Mutational analysis of a nanobody against a TetR family regulator

The target was a TetR family transcriptional regulator from Butyrivibrio.

Target sequence: MKNIEKNNEEKILDATLRVIESHTISGTRISLIAKEADMLQSNVLYYYKTKEEILVAMQKRILDIFPKLREELRDNTEDTLESALEVFSKNEENLLKNFPEYNHAEMDFWVQSRTDEDTRTRFSQSYDLWRQEIRDVLVKYVPDLPDNLKEILPAQYVSMLEGFTIQYLIDENKIDMTEYFALSRQLILNMVKPYIK

Starting nanobody, numbered sequentially along the chain: ELQLVESGGGLVQAGGSLTVSCAASGFTKGNYAMHWSRQAPGKERELVATIFKKGLILYADTVKGRFTISRDNAKNTLYLQMNSLKPEDTAMYYCARSDLMGPENDYWGQGTQVTVSG

All structures and binding outcomes described here were computed, and none was measured.

Introducing K54R into the starting nanobody raised its predicted affinity for the target. In CDR2, the lysine had hydrogen-bonded to the backbone of target E71 and rested against E72 and D75. Arginine lay along E71 and E72 and formed a salt bridge with D75, suggesting that its broad guanidinium group suited this acidic patch better. This variant became the template, the best design so far and the basis for further mutations.

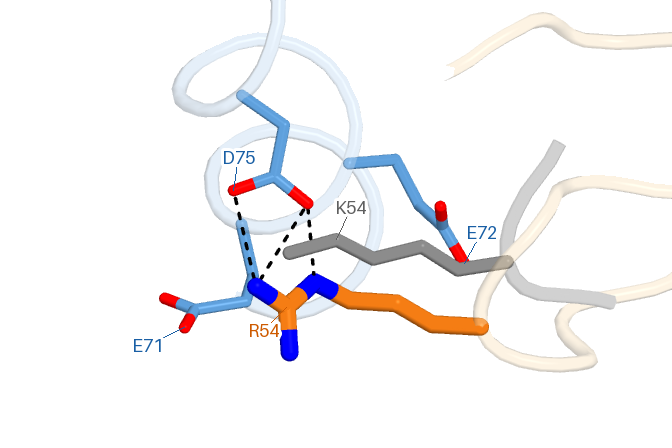
K54R, with the old side chain in gray, the new one in orange and target E71, E72 and D75 in blue. Each close-up shows one of several predicted models, with close polar atoms joined by dashes; a bond that most other predictions lack is treated as absent in the text.

For predicted binding, F52P in CDR2 was very harmful. The phenylalanine had lain against target L69 and E72, whereas the proline variant could not be placed reliably. Proline removed the aromatic surface and may also have distorted the loop.

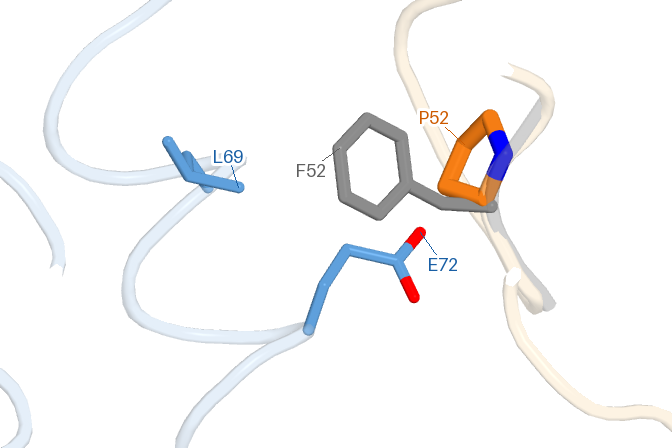
F52P laid onto the template's pose, beside target L69 and E72.

With N31R in CDR1, modelled affinity was compromised. Asparagine had made hydrogen bonds with target E72, D75 and N76. Arginine bonded to D75 and N76 but lost E72, and CDR3 gave up backbone hydrogen bonds to target N76 and N94. The compact amide probably fitted this polar site better.

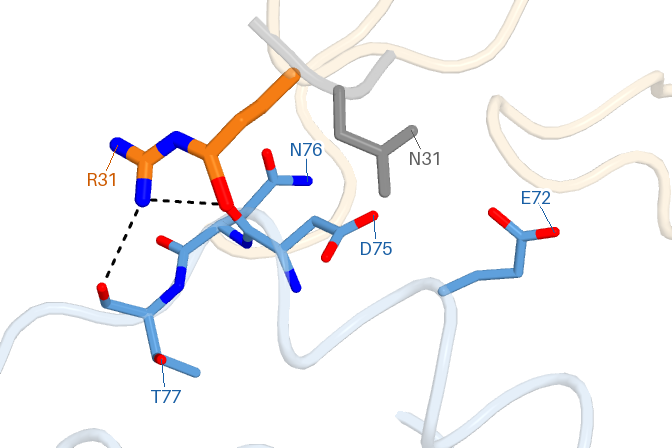
N31R with target E72, D75, N76 and T77.

Calculations indicated that M101Y in CDR3 strongly disfavored complex formation. Methionine had nestled among target L73, E86 and K90, and no dependable binding geometry emerged with tyrosine. A rigid ring may have been unable to follow a surface that the flexible chain accommodated.

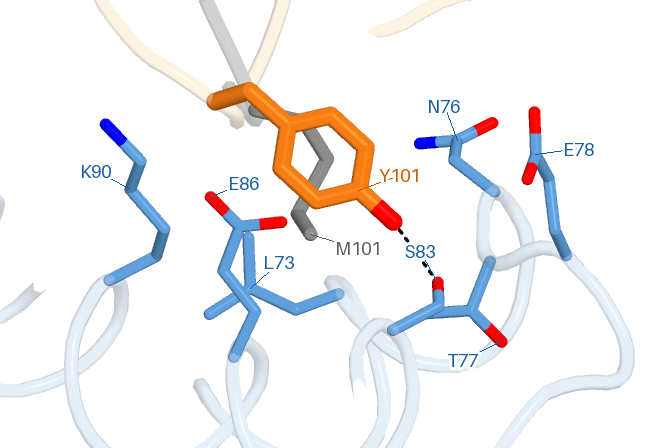
M101Y with target residues including L73, E86 and K90.

For D99N in CDR3, the model expected binding to hold. Both residues touched target N76 and hydrogen-bonded to it through their own backbone, so the negative charge appeared dispensable. The template kept D99.

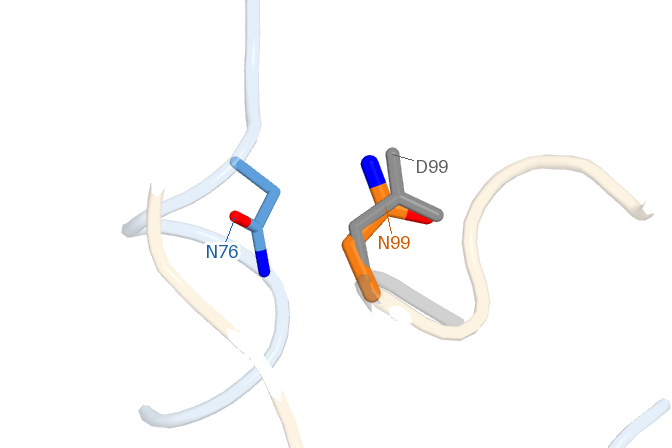
D99N beside target N76.

Introducing R54S/D99Q sharply lowered predicted affinity, and the model found no convincing complex. Serine could not reproduce the salt bridge from binder R54 to target D75, while glutamine lengthened the side chain next to target N76. Losing arginine was a plausible cause, but the two effects were not separated.

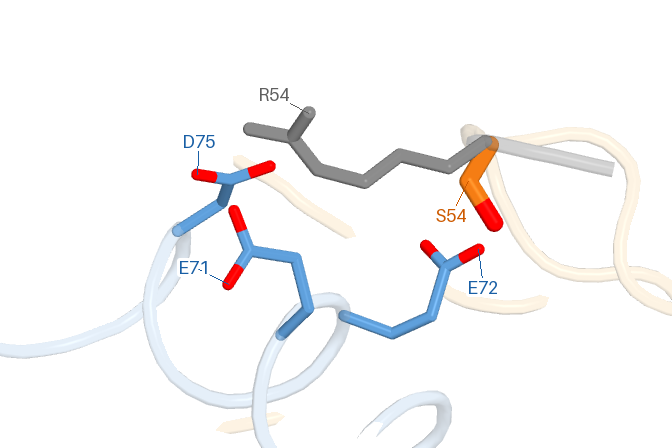
R54S laid onto the template's pose, near target E71, E72 and D75.

For modelled binding, N31I was highly detrimental. Isoleucine made no stable contact where asparagine had engaged target E72, D75 and N76, and the CDR3 backbone bonds to target N76 and N94 again disappeared. Together with the milder loss for arginine, this suggested that hydrogen bonding mattered here as well as size.

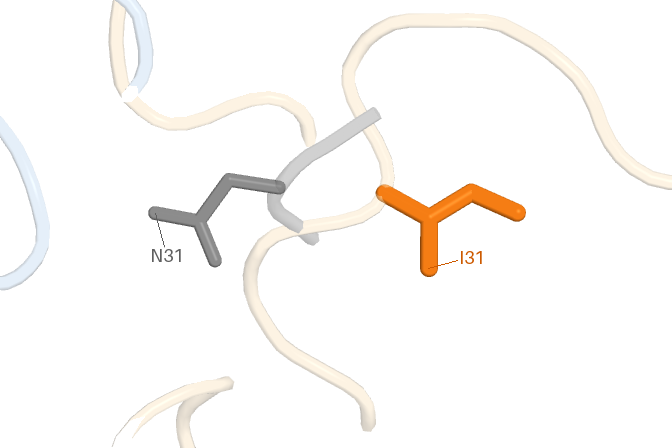
N31I with the template laid onto the new pose and no target residue near enough to draw.

The predicted affinity of the CDR2 variant L56Y was reduced. Leucine had contacted target K68 and L69, but tyrosine retained only K68, and neighboring binder G55 lost its backbone hydrogen bond to target E72. The larger ring seemed to sit less well on this helix, and a new backbone bond from binder M101 to target K90 did not compensate.

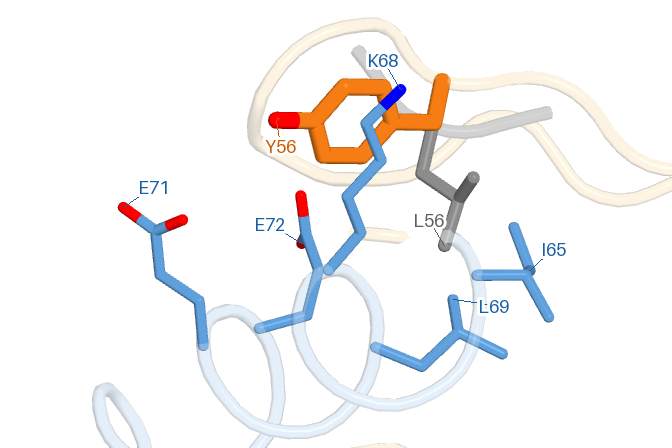
L56Y with target I65, K68, L69, E71 and E72.

Calculations indicated that F52L/L100N strongly disfavored binding, leaving the nanobody's placement uncertain. In the template, F52 had covered target L69 and E72, and L100 in CDR3 had touched target L73. Both mutations reduced the nonpolar surface available for these contacts, so either or both could have been responsible.

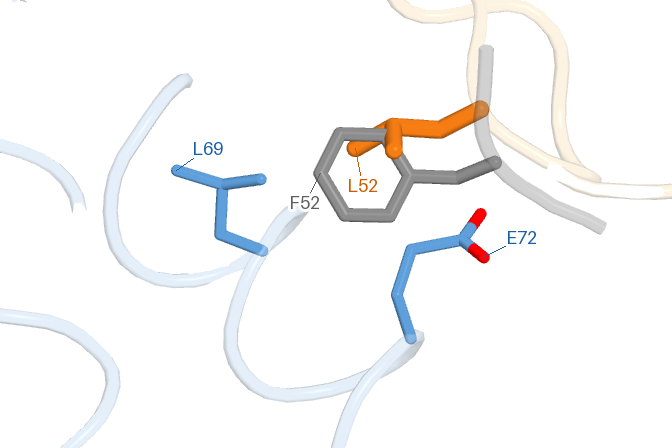
F52L beside target L69 and E72.

For Y59V/M101D, the model expected binding to fall steeply. Position 59 in CDR2 only grazed target F99 and E101 with either side chain. At binder position 101, aspartate formed a salt bridge with target K90 but lost methionine's contact with L73 and put a negative charge near E86. The bridge from binder R54 to target D75 also broke. These changes pointed toward M101D, although it was not tested alone.

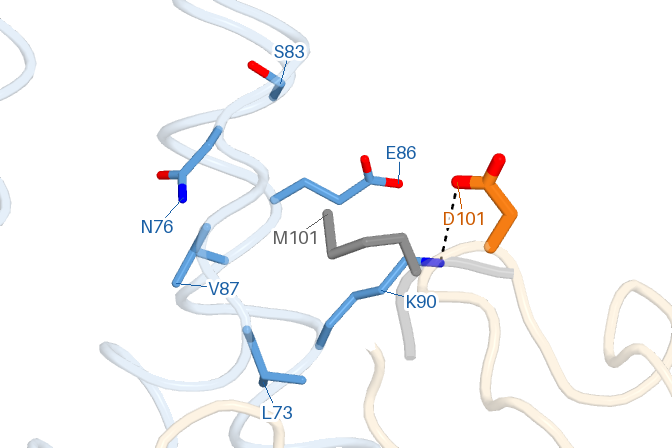
M101D with target residues including L73, E86 and K90.

Introducing R54N greatly lowered predicted affinity, and no reliable bound arrangement was found. Asparagine was polar but lacked the reach and charge with which arginine had engaged target E71, E72 and D75, a likely reason for the loss.

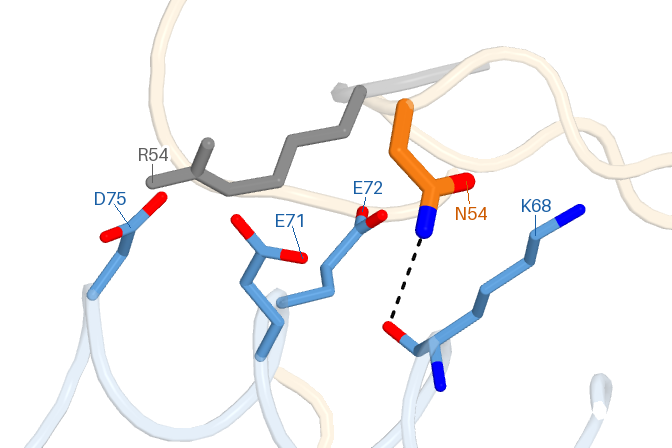
R54N with target K68, E71, E72 and D75.

For predicted binding, G102R in CDR3 was beneficial. Glycine had made no lasting contact, whereas arginine formed a salt bridge with target E86. Nearby, binder L100 gained contact with target E72, and binder M101 with target N76 and T77. These gains apparently outweighed arginine's proximity to the positive target K90 and the loss of backbone bonds from binder G55 and D99. G102R joined K54R in the template.

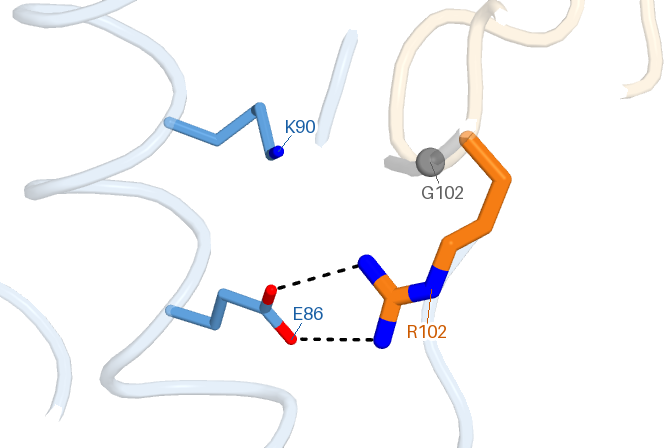
G102R with target E86 and K90.

With M101R, computed affinity was severely compromised. Methionine had fitted against target L73, N76, T77, E86 and K90. Arginine exchanged much of this packing for hydrogen bonds to L73, S83 and K90 and a salt bridge with E86, while binder K53 and R54 both lost their bridges to target D75. New polar bonds were seemingly a poor substitute for methionine's fit.

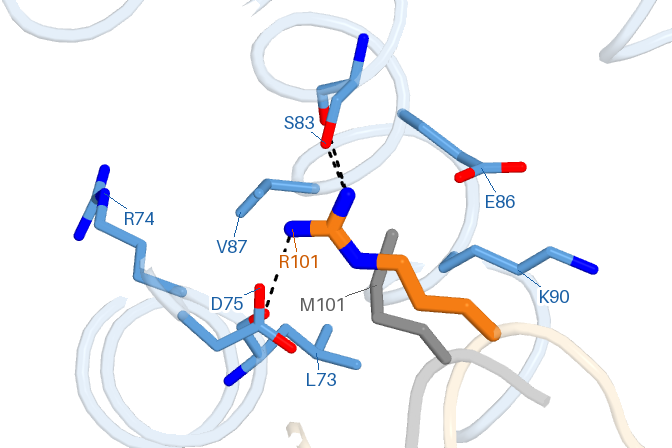
M101R with target residues including L73, S83, E86 and K90.

Calculations indicated that R54F disfavored complex formation. Phenylalanine gave up the salt bridge with target D75 and settled against I65, K68, L69 and E72. The nanobody shifted, and its framework residue L47 left target N98 and F99. The new packing may explain why the penalty was smaller than that seen earlier for asparagine.

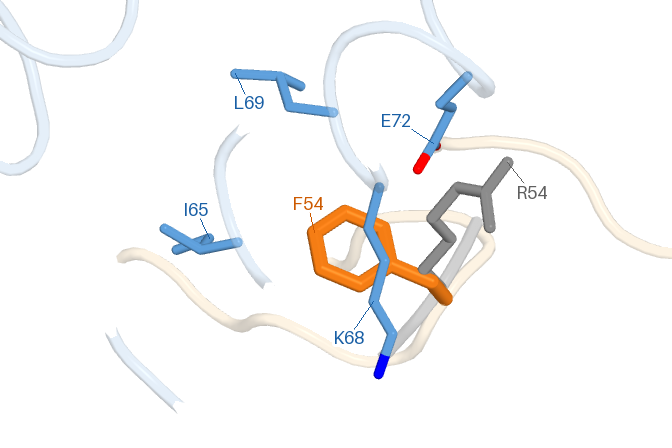
R54F with the template laid onto the new pose, near target I65, K68, L69 and E72.

For K53R in CDR2, binding was expected to stay about the same. Either residue supplied a salt bridge to target D75 and a backbone hydrogen bond to target E72. Unlike the same exchange at position 54, this one added no interaction, and the template kept K53.

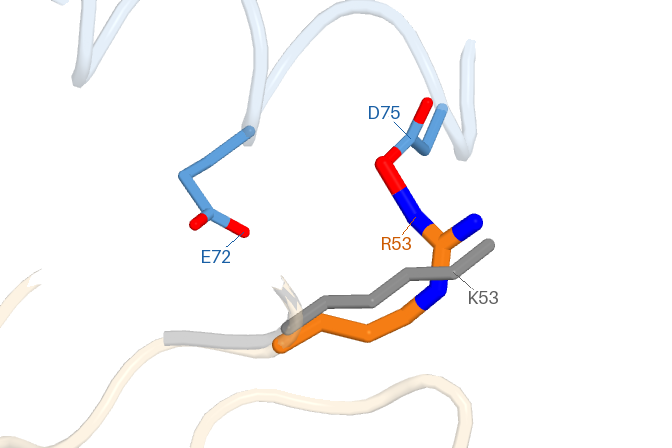
K53R with target E72 and D75.

Introducing K29L/L100F raised predicted affinity. Position 29 in CDR1 had no persistent target contact before or after. Binder L100 had leaned on target E72 and L73, whereas phenylalanine lay against N94 and hydrogen-bonded to it through the backbone. Binder G55 and L56 gained backbone bonds to target E72, although binder K53 lost its bridge to target D75. The pair may have seated CDR2 better, but neither mutation could be credited separately. Both entered the template.

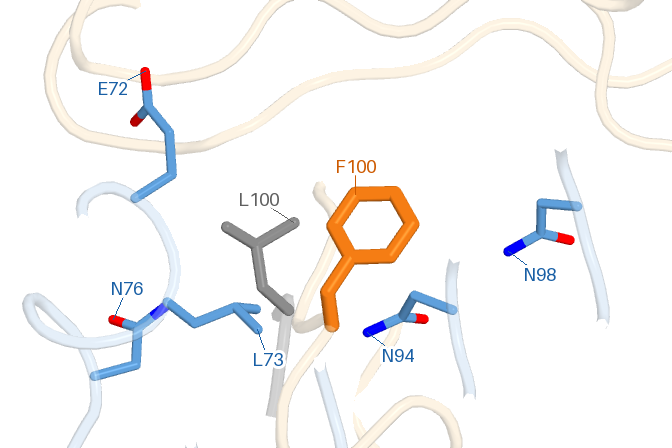
L100F with target E72, L73, N76, N94 and N98.

For modelled binding, F52Y was harmful. Tyrosine touched target L69 and E72 just as phenylalanine had, and binder L47 regained contact with target N98, so the contacts did not explain the decline. The template kept F52.

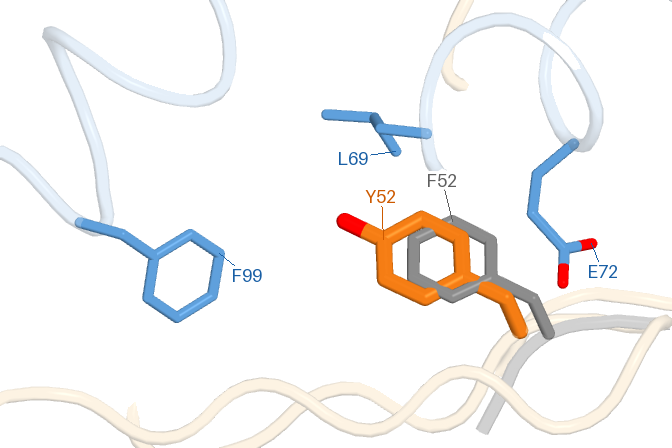
F52Y with target L69, E72 and F99.

The best design overall carried K29L/K54R/L100F/G102R. Its interface was modelled with confidence, and it ranked far above the starting nanobody in predicted binding.

Final sequence: ELQLVESGGGLVQAGGSLTVSCAASGFTLGNYAMHWSRQAPGKERELVATIFKRGLILYADTVKGRFTISRDNAKNTLYLQMNSLKPEDTAMYYCARSDFMRPENDYWGQGTQVTVSG

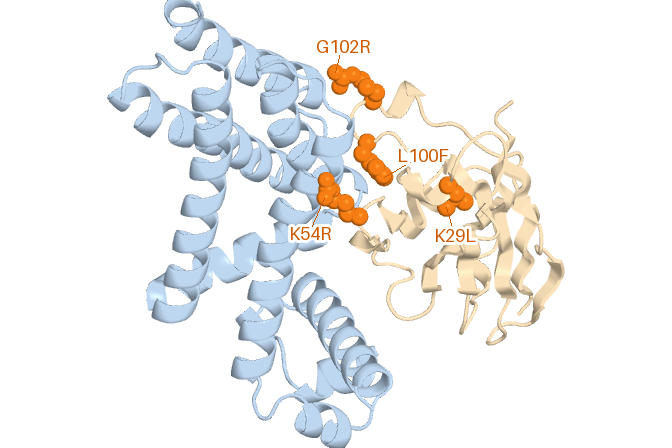
The final complex, with the target in pale blue, the nanobody in pale orange and the K29L/K54R/L100F/G102R side chains as orange spheres.

Taken together, the predictions favored a binder that combined nonpolar packing with long, positive side chains directed at the target's acidic residues. In CDR2, this meant phenylalanine at 52 and leucine at 56 against target L69 and its neighbors, arginine at 54 for target D75, and backbone hydrogen bonds to target E72. In CDR3, it meant flexible methionine at 101 among target L73, E86, V87 and K90, and arginine at 102 for target E86. Binder F100 beside target N94 was favored in combination with L29. Binder L47, L58, D61 and K64 completed the interface but were not varied.

The model tolerated lysine or arginine at binder position 53 and aspartate or asparagine at 99. It preferred asparagine to arginine or isoleucine at 31, although that residue was not among the final contacts. The predictions argued against proline or tyrosine at 52, uncharged residues at 54, tyrosine at 56, and aromatic or charged replacements at 101, even where those offered a new salt bridge.